# Nanobody design against a putative partitioning-associated protein

The target is a putative partitioning-associated protein from Gammaproteobacteria.

Target sequence: MITDIDSIGIVTPVAFKEMLATGNVESASIQVSEKGLIIVLQLGASTRILGRSRGGARCFHSVDGAASVLLQHGIYQFNVDVEGWLPRTLTRNKGRSLLGKASDDL

Starting nanobody, numbered sequentially along the chain: DVQLVESGGGSVQAGGSLRLSCAASGRTDSISIMAWFRQAPGKEREFVVAIFFRIGSTSYADSVKGRFTISVDNAKDTVYLQMNSLKPEDTAVYYCAARDIRRSRANRYDYWGLGTQVTVSS

Folding the sequences together gives this model.
Amino acid sequence: MITDIDSIGIVTPVAFKEMLATGNVESASIQVSEKGLIIVLQLGASTRILGRSRGGARCFHSVDGAASVLLQHGIYQFNVDVEGWLPRTLTRNKGRSLLGKASDDL
Amino acid sequence: DVQLVESGGGSVQAGGSLRLSCAASGRTDSISIMAWFRQAPGKEREFVVAIFFRIGSTSYADSVKGRFTISVDNAKDTVYLQMNSLKPEDTAVYYCAARDIRRSRANRYDYWGLGTQVTVSS
């Protein structure tokens, strides 16, 4: 779990796309921080967190959300380290199954 | 499998324009990124421009920003590179490359064309 995301450098979405297009992203992972799930990128010898255009780390509420961003950028293989994270589907009681929302619409 | 075929290369005087085409064929529905690279004699291959289909954005090398424009015709599975204000340093073989969302690792392109020569004389 990353407990001080401000101490790790941020890469902007524009810079990330440039590094990716030139073959300079060595790997990617989805990890837990004190502010939510984050995308951690290995950019040559540097480790960086994917940021927002307006600044700061981009944080996600779900693995699926973070993974979708990676897939949209053509990153097909990445690690997921969710030690210390409790997803909403395991803590949220909607009176439904753990497999998600029951289909009340039926 | 995807095949990429470049066309539109040729010779032009400095300040001129050329338009390159890259026609993709085969199983193209999983292509996430198409890009242009170039290689001048005695130099390493260098990045020119990429288009990210899934997010609808582009990334240009600084050396070509404002002069080169990438575009796509989805009906023909073809990507174009409009090259304006050409300079002698743009002389190179231009290669089209593509990433397959189901095969790609973060640092490579899965498919490459054979290239098309662009020569810019002063």
């Amino acid at each position: 779990m990353i407990t001080d995301i401000d101490s790790i450098g941020i890469v902007t979405p524009v810079a990330f796309k440039e590094m990716l297009a030139t073959g300079n992203v060595e790997s990617a992972s989805i990890q837990v921080s004190e502010k939510g799930l984050i995308i951690v990128l290995q950019l040559g010898a540097s480790t960086r967190i994917l940021g927002r255009s307006r600044g700061g780390a981009r944080c996600f509420h779900s693995v699926d959300g973070a993974a979708s961003v990676l897939l949209q950028h053509g990153i097909y293989q990445f690690n997921v380290d969710v030690e210390g994270w409790l997803p909403r589907t395991l803590t949220r009681n909607k009176g439904r199954s753990l497999l998600g929302k029951a289909s009340d619409d039926l | 499998d995807v095949q990429l075929v470049e066309s539109g290369g040729g010779s032009v005087q400095a300040g001129g324009s050329l338009r390159l085409s890259c026609a993709a064929s085969g199983r193209t529905d999983s292509i996430s990124i198409m890009a242009w690279f170039r290689q001048a004699p005695g130099k390493e291959r260098e990045f020119v421009v990429a288009i990210f289909f899934r997010i609808g954005s582009t990334s240009y090398a600084d050396s070509v920003k404002g002069r080169f424009t990438i575009s796509v015709d989805n009906a023909k599975d073809t990507v174009y590179l409009q090259m304006n204000s050409l300079k002698p340093e743009d002389t190179a073989v231009y290669y089209c490359a593509a990433r397959d969302i189901r095969r790609s690792r973060a640092n490579r392109y899965d498919y490459w064309g054979l290239g098309t020569q662009v020569t810019v004389s002063s």

All structures and changes in binding described here are computed, and none is confirmed by measurement.

## 1. Ile33Val and Ile101Leu

The predicted affinity conferred by Ile33Val in CDR1 and Ile101Leu in CDR3 trails that of the starting nanobody, which remains the incumbent, or best design so far. Both edits exchange one aliphatic side chain for another. Neither molecule can be placed reliably on the target, so there are no contacts to explain the difference.

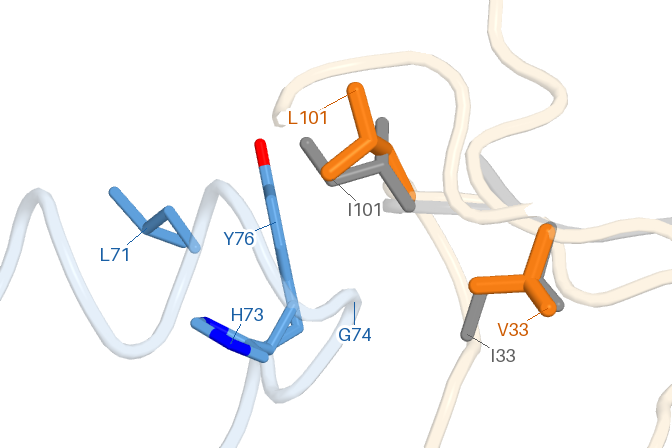
Ile101Leu and Ile33Val near target Leu71, His73, Gly74 and Tyr76, with old side chains in gray, new ones in orange and target residues in blue. Each close-up shows one of several predicted models, with close polar atoms joined by dashes; only those that persist from model to model count as bonds in the text.

## 2. Ile101Val and Ala106Leu

With the CDR3 edits Ile101Val and Ala106Leu, interaction with the target is predicted to be strongly favoured. A defined binding mode now emerges. Val101 rests against target loop residues Gly74 and Tyr76, while Leu106 meets target Leu20, Val25, Ser27 and Ile75. This largely hydrophobic patch plausibly suits leucine, which can bury more surface than alanine, although the paired edits share the credit. The mutant becomes the incumbent.

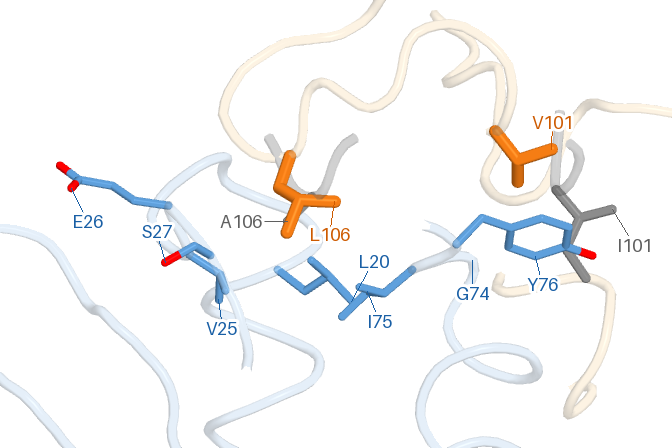
Ala106Leu and Ile101Val with target Leu20, Val25, Glu26, Ser27, Gly74, Ile75 and Tyr76.

## 3. Ser57Asp

The CDR2 mutant Ser57Asp looks, in the model, like neither a better nor a worse binder than the incumbent. Ser57 lies against Lys17 on a target helix, and aspartate keeps this contact while adding a salt bridge. The cost of stripping water from both charges may cancel their attraction. The edit is not retained.

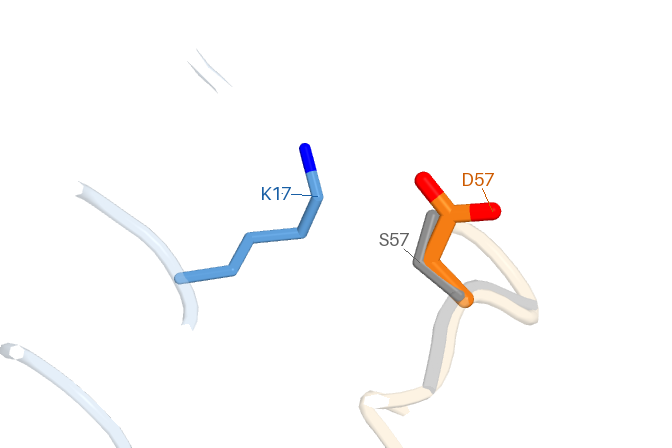
Ser57Asp beside target Lys17.

## 4. Val101Phe and Leu106His

The computed affinity conferred by Val101Phe and Leu106His falls below that of the incumbent. Phe101 keeps target Tyr76 but loses Gly74. His106 hydrogen-bonds to the backbone of target Val25 and Glu26 and still touches Ile75, but gives up Leu20 and Ser27. Binder Ser104 also leaves target Gln77. The new polar bonds apparently fail to repay the lost packing, and both edits are discarded.

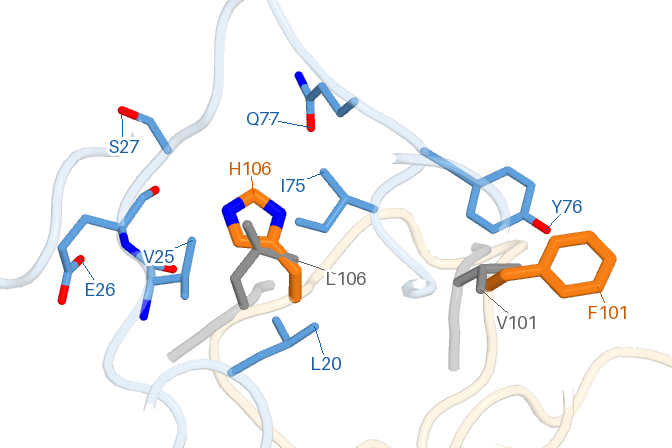
Leu106His and Val101Phe with target Leu20, Val25, Glu26, Ser27, Ile75, Tyr76 and Gln77.

## 5. Val101Ala

Under Val101Ala, interaction with the target is expected to be essentially unaffected. Alanine reaches target Gly74 and Tyr76 just as valine does, which suggests that a small nonpolar group is enough here and that valine's extra methyl groups add little. The incumbent keeps Val101.

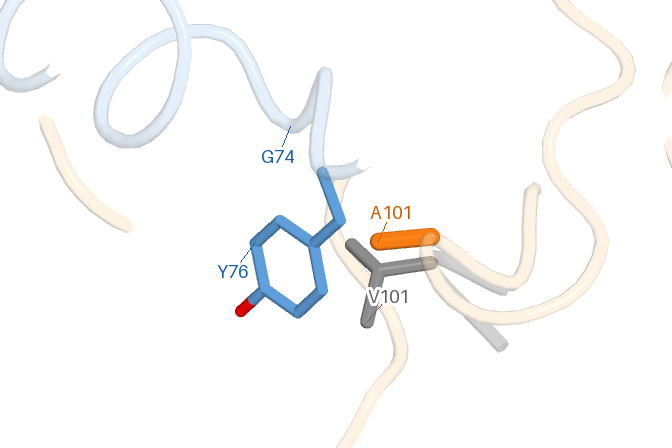
Val101Ala beside target Gly74 and Tyr76.

## 6. Phe52Gln

The CDR2 mutant Phe52Gln is modelled as a worse binder than the incumbent. The phenyl ring covers Lys17, Leu20 and Ala21 on the target helix, whereas glutamine offers only a hydrogen bond to the Lys17 backbone. Binder Ile33 gains contact with target Ala21, but binder Arg54, Ile55 and Ser57 lose their packing against target Gln72, His73 and Lys17, respectively. The ring therefore seems both to bury nonpolar surface and to seat the rest of CDR2. Phe52 stays.

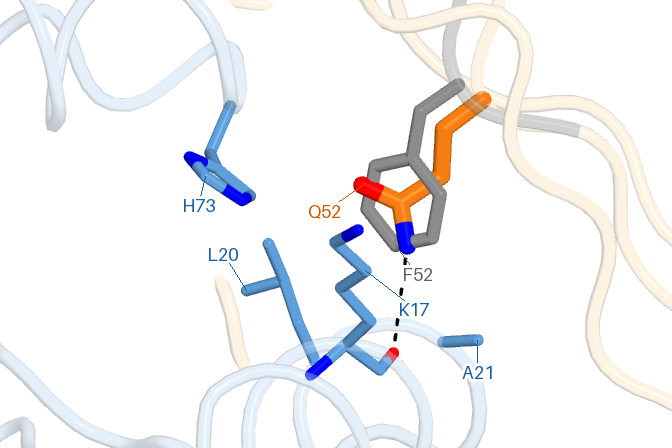
Phe52Gln with target Lys17, Leu20, Ala21 and His73.

## 7. Ile33Val and Val101Tyr

The affinity predicted for Ile33Val with Val101Tyr trails that of the incumbent. Ile33 only grazes target Leu20 and His73, and the shorter valine makes no persistent contact. Tyr101, like phenylalanine before it, touches target Tyr76 but not Gly74, hinting that a ring fits poorly against this loop. Binder Ser57 meanwhile trades packing against target Lys17 for a hydrogen bond. Either edit could be responsible, and neither is kept.

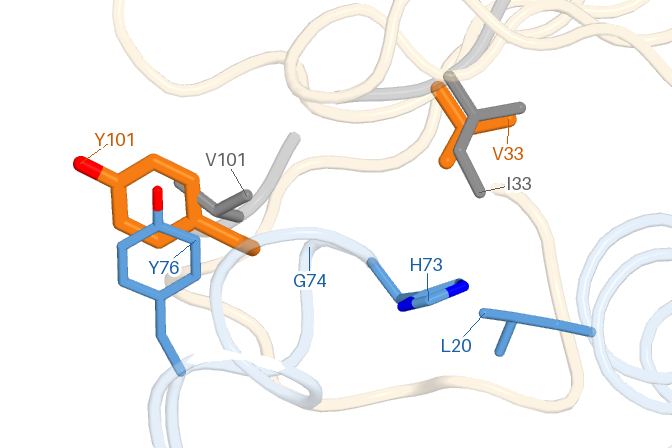
Val101Tyr and Ile33Val with target Leu20, His73, Gly74 and Tyr76.

## 8. Phe52Trp and Leu106Thr

Under Phe52Trp and Leu106Thr, interaction with the target is predicted to be disfavoured. Trp52 preserves the phenylalanine's contacts and extends to target His73, hydrogen-bonding to its backbone. Thr106 retains target Leu20, Val25 and Ile75 and bonds to the Val25 backbone, but loses Ser27. Binder Val101 also slips off target Gly74. The contacts alone do not settle the cause, though threonine may fill the hydrophobic patch less well, or the larger indole may displace its neighbours. The incumbent stands.

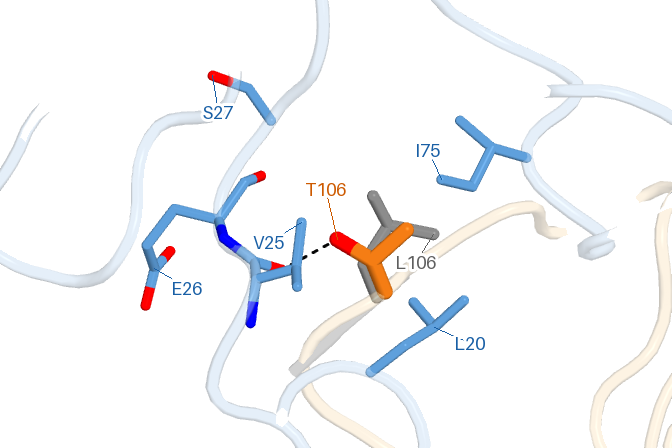
Leu106Thr with target Leu20, Val25, Glu26, Ser27 and Ile75.

## 9. Val101Ile and Leu106Gly

The mutant carrying Val101Ile and Leu106Gly looks, by prediction, like a far worse binder than the incumbent, and it has no well-defined binding mode. Position 101, which faces target Gly74 and Tyr76, reverts to its starting residue. Glycine removes the side chain that covers target Leu20, Val25 and Ile75, and may also loosen CDR3. The loss is consistent with leucine acting as an anchor, but isoleucine may contribute. Both edits are dropped.

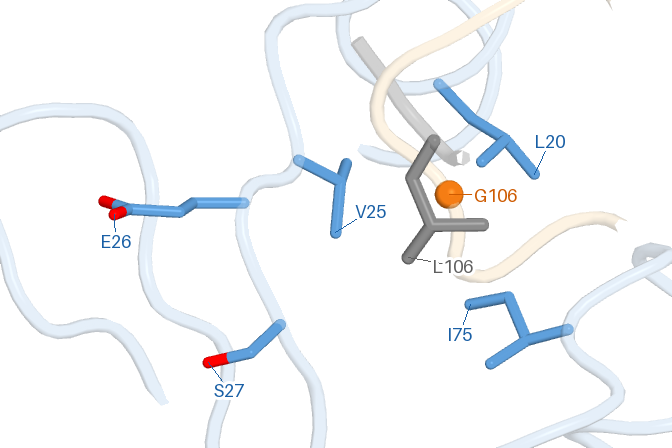
Leu106Gly with target Leu20, Val25, Glu26, Ser27 and Ile75.

## 10. Tyr109Met

The expected affinity conferred by Tyr109Met in CDR3 falls far short of the incumbent's. Tyr109 lies against Ala21 of the target helix and hydrogen-bonds to its backbone. Flexible methionine supplies neither a flat ring nor a hydroxyl, and the complex can no longer be modelled with confidence. As a lone edit, this marks Tyr109 as central to the predicted interface, and the tyrosine is kept.

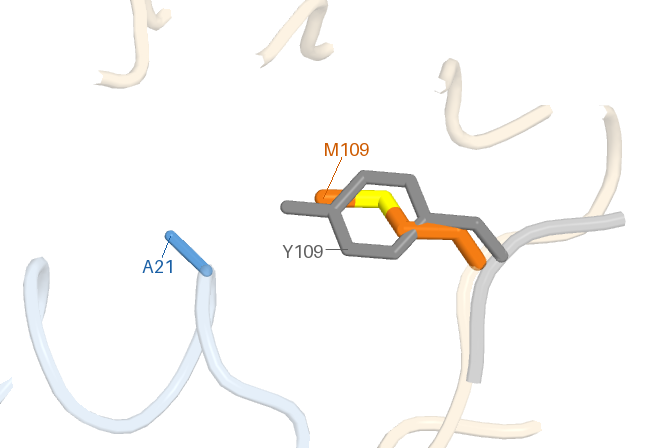
Tyr109Met beside target Ala21.

## 11. Ser57Ala

Under Ser57Ala, computed interaction with the target is about unchanged. Alanine touches target Lys17 as serine does, so the hydroxyl appears dispensable. Together with the aspartate mutant, this suggests a tolerant position where short side chains serve equally well, whether polar, charged or nonpolar. Ser57 remains in the incumbent.

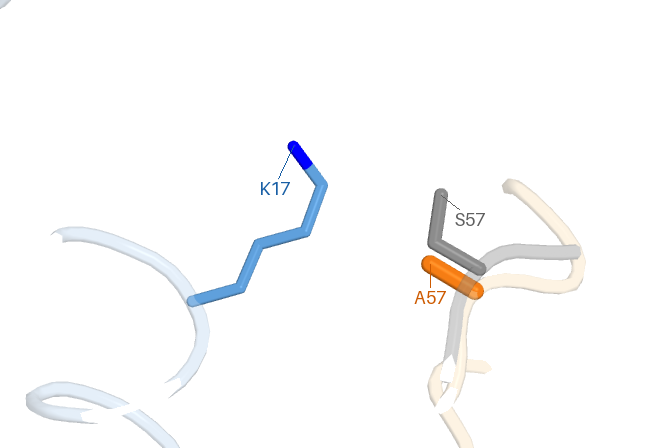
Ser57Ala beside target Lys17.

## 12. Arg54Ile and Arg99Met

The mutant combining Arg54Ile in CDR2 with Arg99Met in CDR3 is predicted to be a worse binder than the incumbent. Ile54 keeps contact with target Gln72 and replaces arginine's hydrogen bond to Tyr76 with packing. Arg99 hydrogen-bonds to the backbone of target Leu20, a residue that methionine merely brushes.

Elsewhere, binder Ser32 and Ile33 settle against target Gly74 and Leu20, respectively, and binder Asn107 forms a main-chain hydrogen bond with target Val25, while binder Ser104 loses target Gln77. The gains apparently do not offset the losses, and the pair is not adopted.

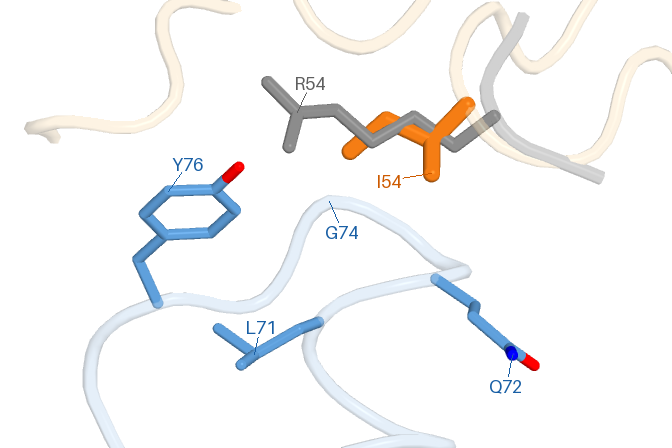
Arg54Ile with target Leu71, Gln72, Gly74 and Tyr76.

## 13. Asn107Glu and Tyr109Phe

The modelled affinity conferred by the CDR3 edits Asn107Glu and Tyr109Phe lies far below that of the incumbent, and no reliable placement is found. Asn107 makes only glancing contact with target Gly23 and Val25, and glutamate brings a negative charge near target Glu26. Phe109 keeps the ring but lacks the hydroxyl that presumably bonds to the target Ala21 backbone. A need for that hydroxyl would also fit the methionine result, though charge repulsion cannot be excluded here. Neither edit is carried forward.

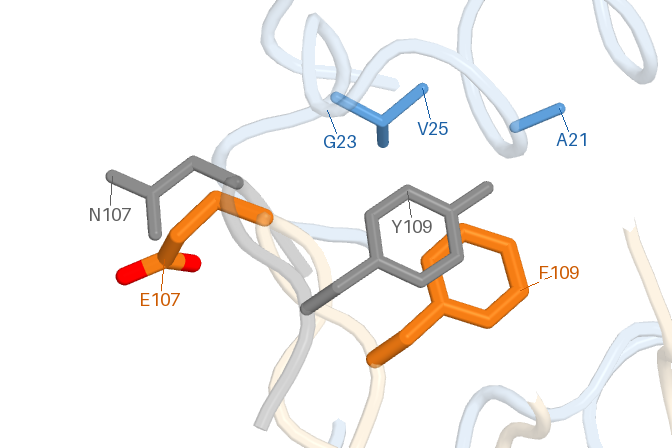
Asn107Glu and Tyr109Phe with target Ala21, Gly23 and Val25.

## 14. Arg54Ile

With Arg54Ile alone, interaction with the target is predicted to be favoured. Isoleucine again gives up the hydrogen bond to target Tyr76 and lies against both that residue and Gln72, while binder Leu106 gains contact with target Glu26. A compact hydrophobic group probably suits the tyrosine ring better than a long, charged one. The result also implicates Arg99Met, and plausibly its lost backbone bond, in the decline of mutant 12. This mutant becomes the incumbent.

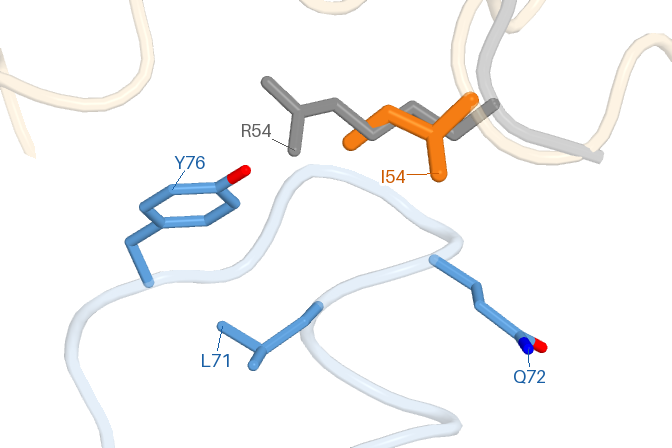
Arg54Ile with target Leu71, Gln72 and Tyr76.

## 15. Ser32Gly and Ala50Asp

The mutant with Ser32Gly in CDR1 and Ala50Asp in CDR2 looks like a far worse binder than the incumbent in the prediction, which yields no dependable binding mode. Ser32 and Ala50 only skim target Gly74 and Ala21, respectively, so lost contacts hardly explain the drop. Aspartate may bury an unpaired charge beside Ala21, or glycine may make CDR1 too flexible. Both edits are rejected.

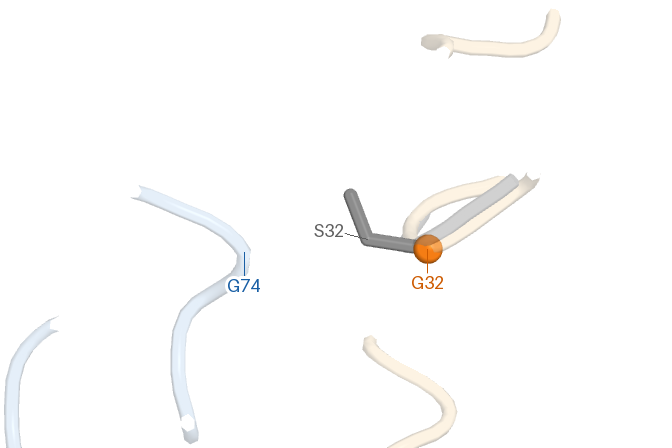
Ser32Gly near target Gly74, with the mutant laid onto the incumbent's pose.

## 16. Val101Asp and Leu106Tyr

The predicted affinity conferred by Val101Asp and Leu106Tyr trails the incumbent's by a wide margin. Asp101 touches and hydrogen-bonds to target Tyr76 but loses Gly74. Tyr106 keeps all of leucine's partners and adds a bond to the backbone of target Ala28. So large a decline is not evident from these contacts, and it may reflect the desolvation of aspartate or crowding by tyrosine. The incumbent is unchanged.

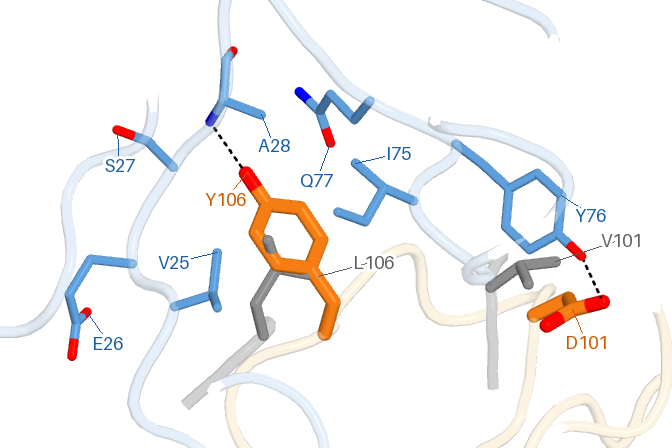
Leu106Tyr and Val101Asp with target Val25, Glu26, Ser27, Ala28, Ile75, Tyr76 and Gln77.

## 17. Ile55Leu and Asn107Gln

Under Ile55Leu in CDR2 and Asn107Gln in CDR3, interaction with the target is expected to be favoured. Leu55 retains target Gln72 and His73, reaches Lys17 and forms a main-chain hydrogen bond with Gln72. Moving the branch point away from the backbone may let CDR2 sit closer. Gln107, longer than asparagine and still neutral, rests against target Gly23 and Glu26, while binder Leu106 loses target Glu26 and Ser27. The edits cannot be credited separately, and both enter the incumbent.

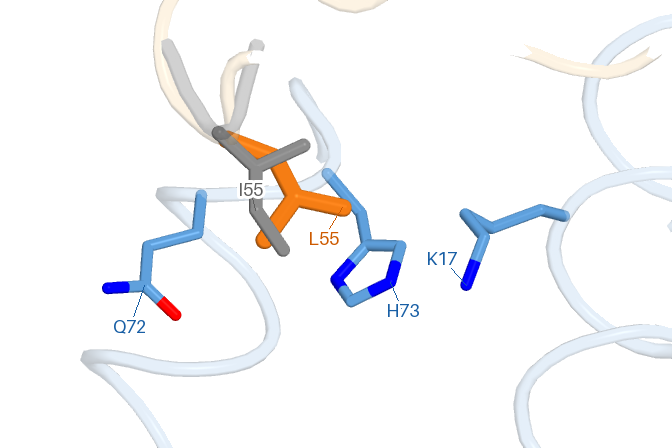
Ile55Leu with target Lys17, Gln72 and His73.

## The resulting design

The best design overall carries Arg54Ile, Ile55Leu, Ile101Val, Ala106Leu and Asn107Gln. It has a confidently modelled interface and is predicted to bind far better than the starting nanobody.

Final sequence: DVQLVESGGGSVQAGGSLRLSCAASGRTDSISIMAWFRQAPGKEREFVVAIFFILGSTSYADSVKGRFTISVDNAKDTVYLQMNSLKPEDTAVYYCAARDVRRSRLQRYDYWGLGTQVTVSS

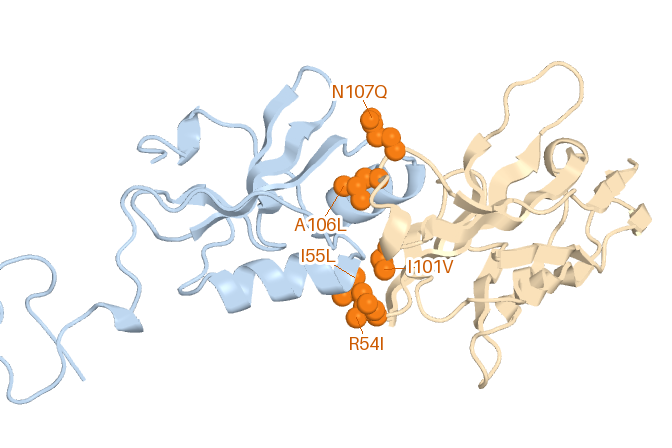
The whole final complex, with the target in pale blue, the binder in pale orange and side chains that differ from the start as orange spheres.

## What the target asks of a binder

The predictions favour nonpolar coverage of the target helix around Leu20 and Ala21, together with hydrogen bonds to its backbone. Binder Phe52 supplies an aromatic face, while Arg99 and Tyr109 supply the bonds. Single edits support Phe52 and Tyr109, and comparing mutants 12 and 14 supports Arg99. Framework residues add to this site, with Phe47 against target Ala21 and Thr22 and Lys65 in a salt bridge to target Glu18, though neither is varied.

Around this core, the predictions prefer aliphatic side chains: leucine at binder position 106 for target Leu20, Val25 and Ile75, isoleucine at 54 for Gln72 and Tyr76, and valine or alanine at 101 for Gly74 and Tyr76. Leu55 and neutral Gln107 are favoured as a pair, and position 57 accepts serine, alanine or aspartate.

The predictions argue against replacing Tyr109 or Arg99, and against trading the packing of Phe52 for a polar contact. On the weaker evidence of paired edits, they also discourage aromatic residues at 101, glycine or polar residues at 106, and acidic residues at 50, 101 and 107. At this largely nonpolar site, an added hydrogen bond or salt bridge is not by itself a sign of better predicted binding.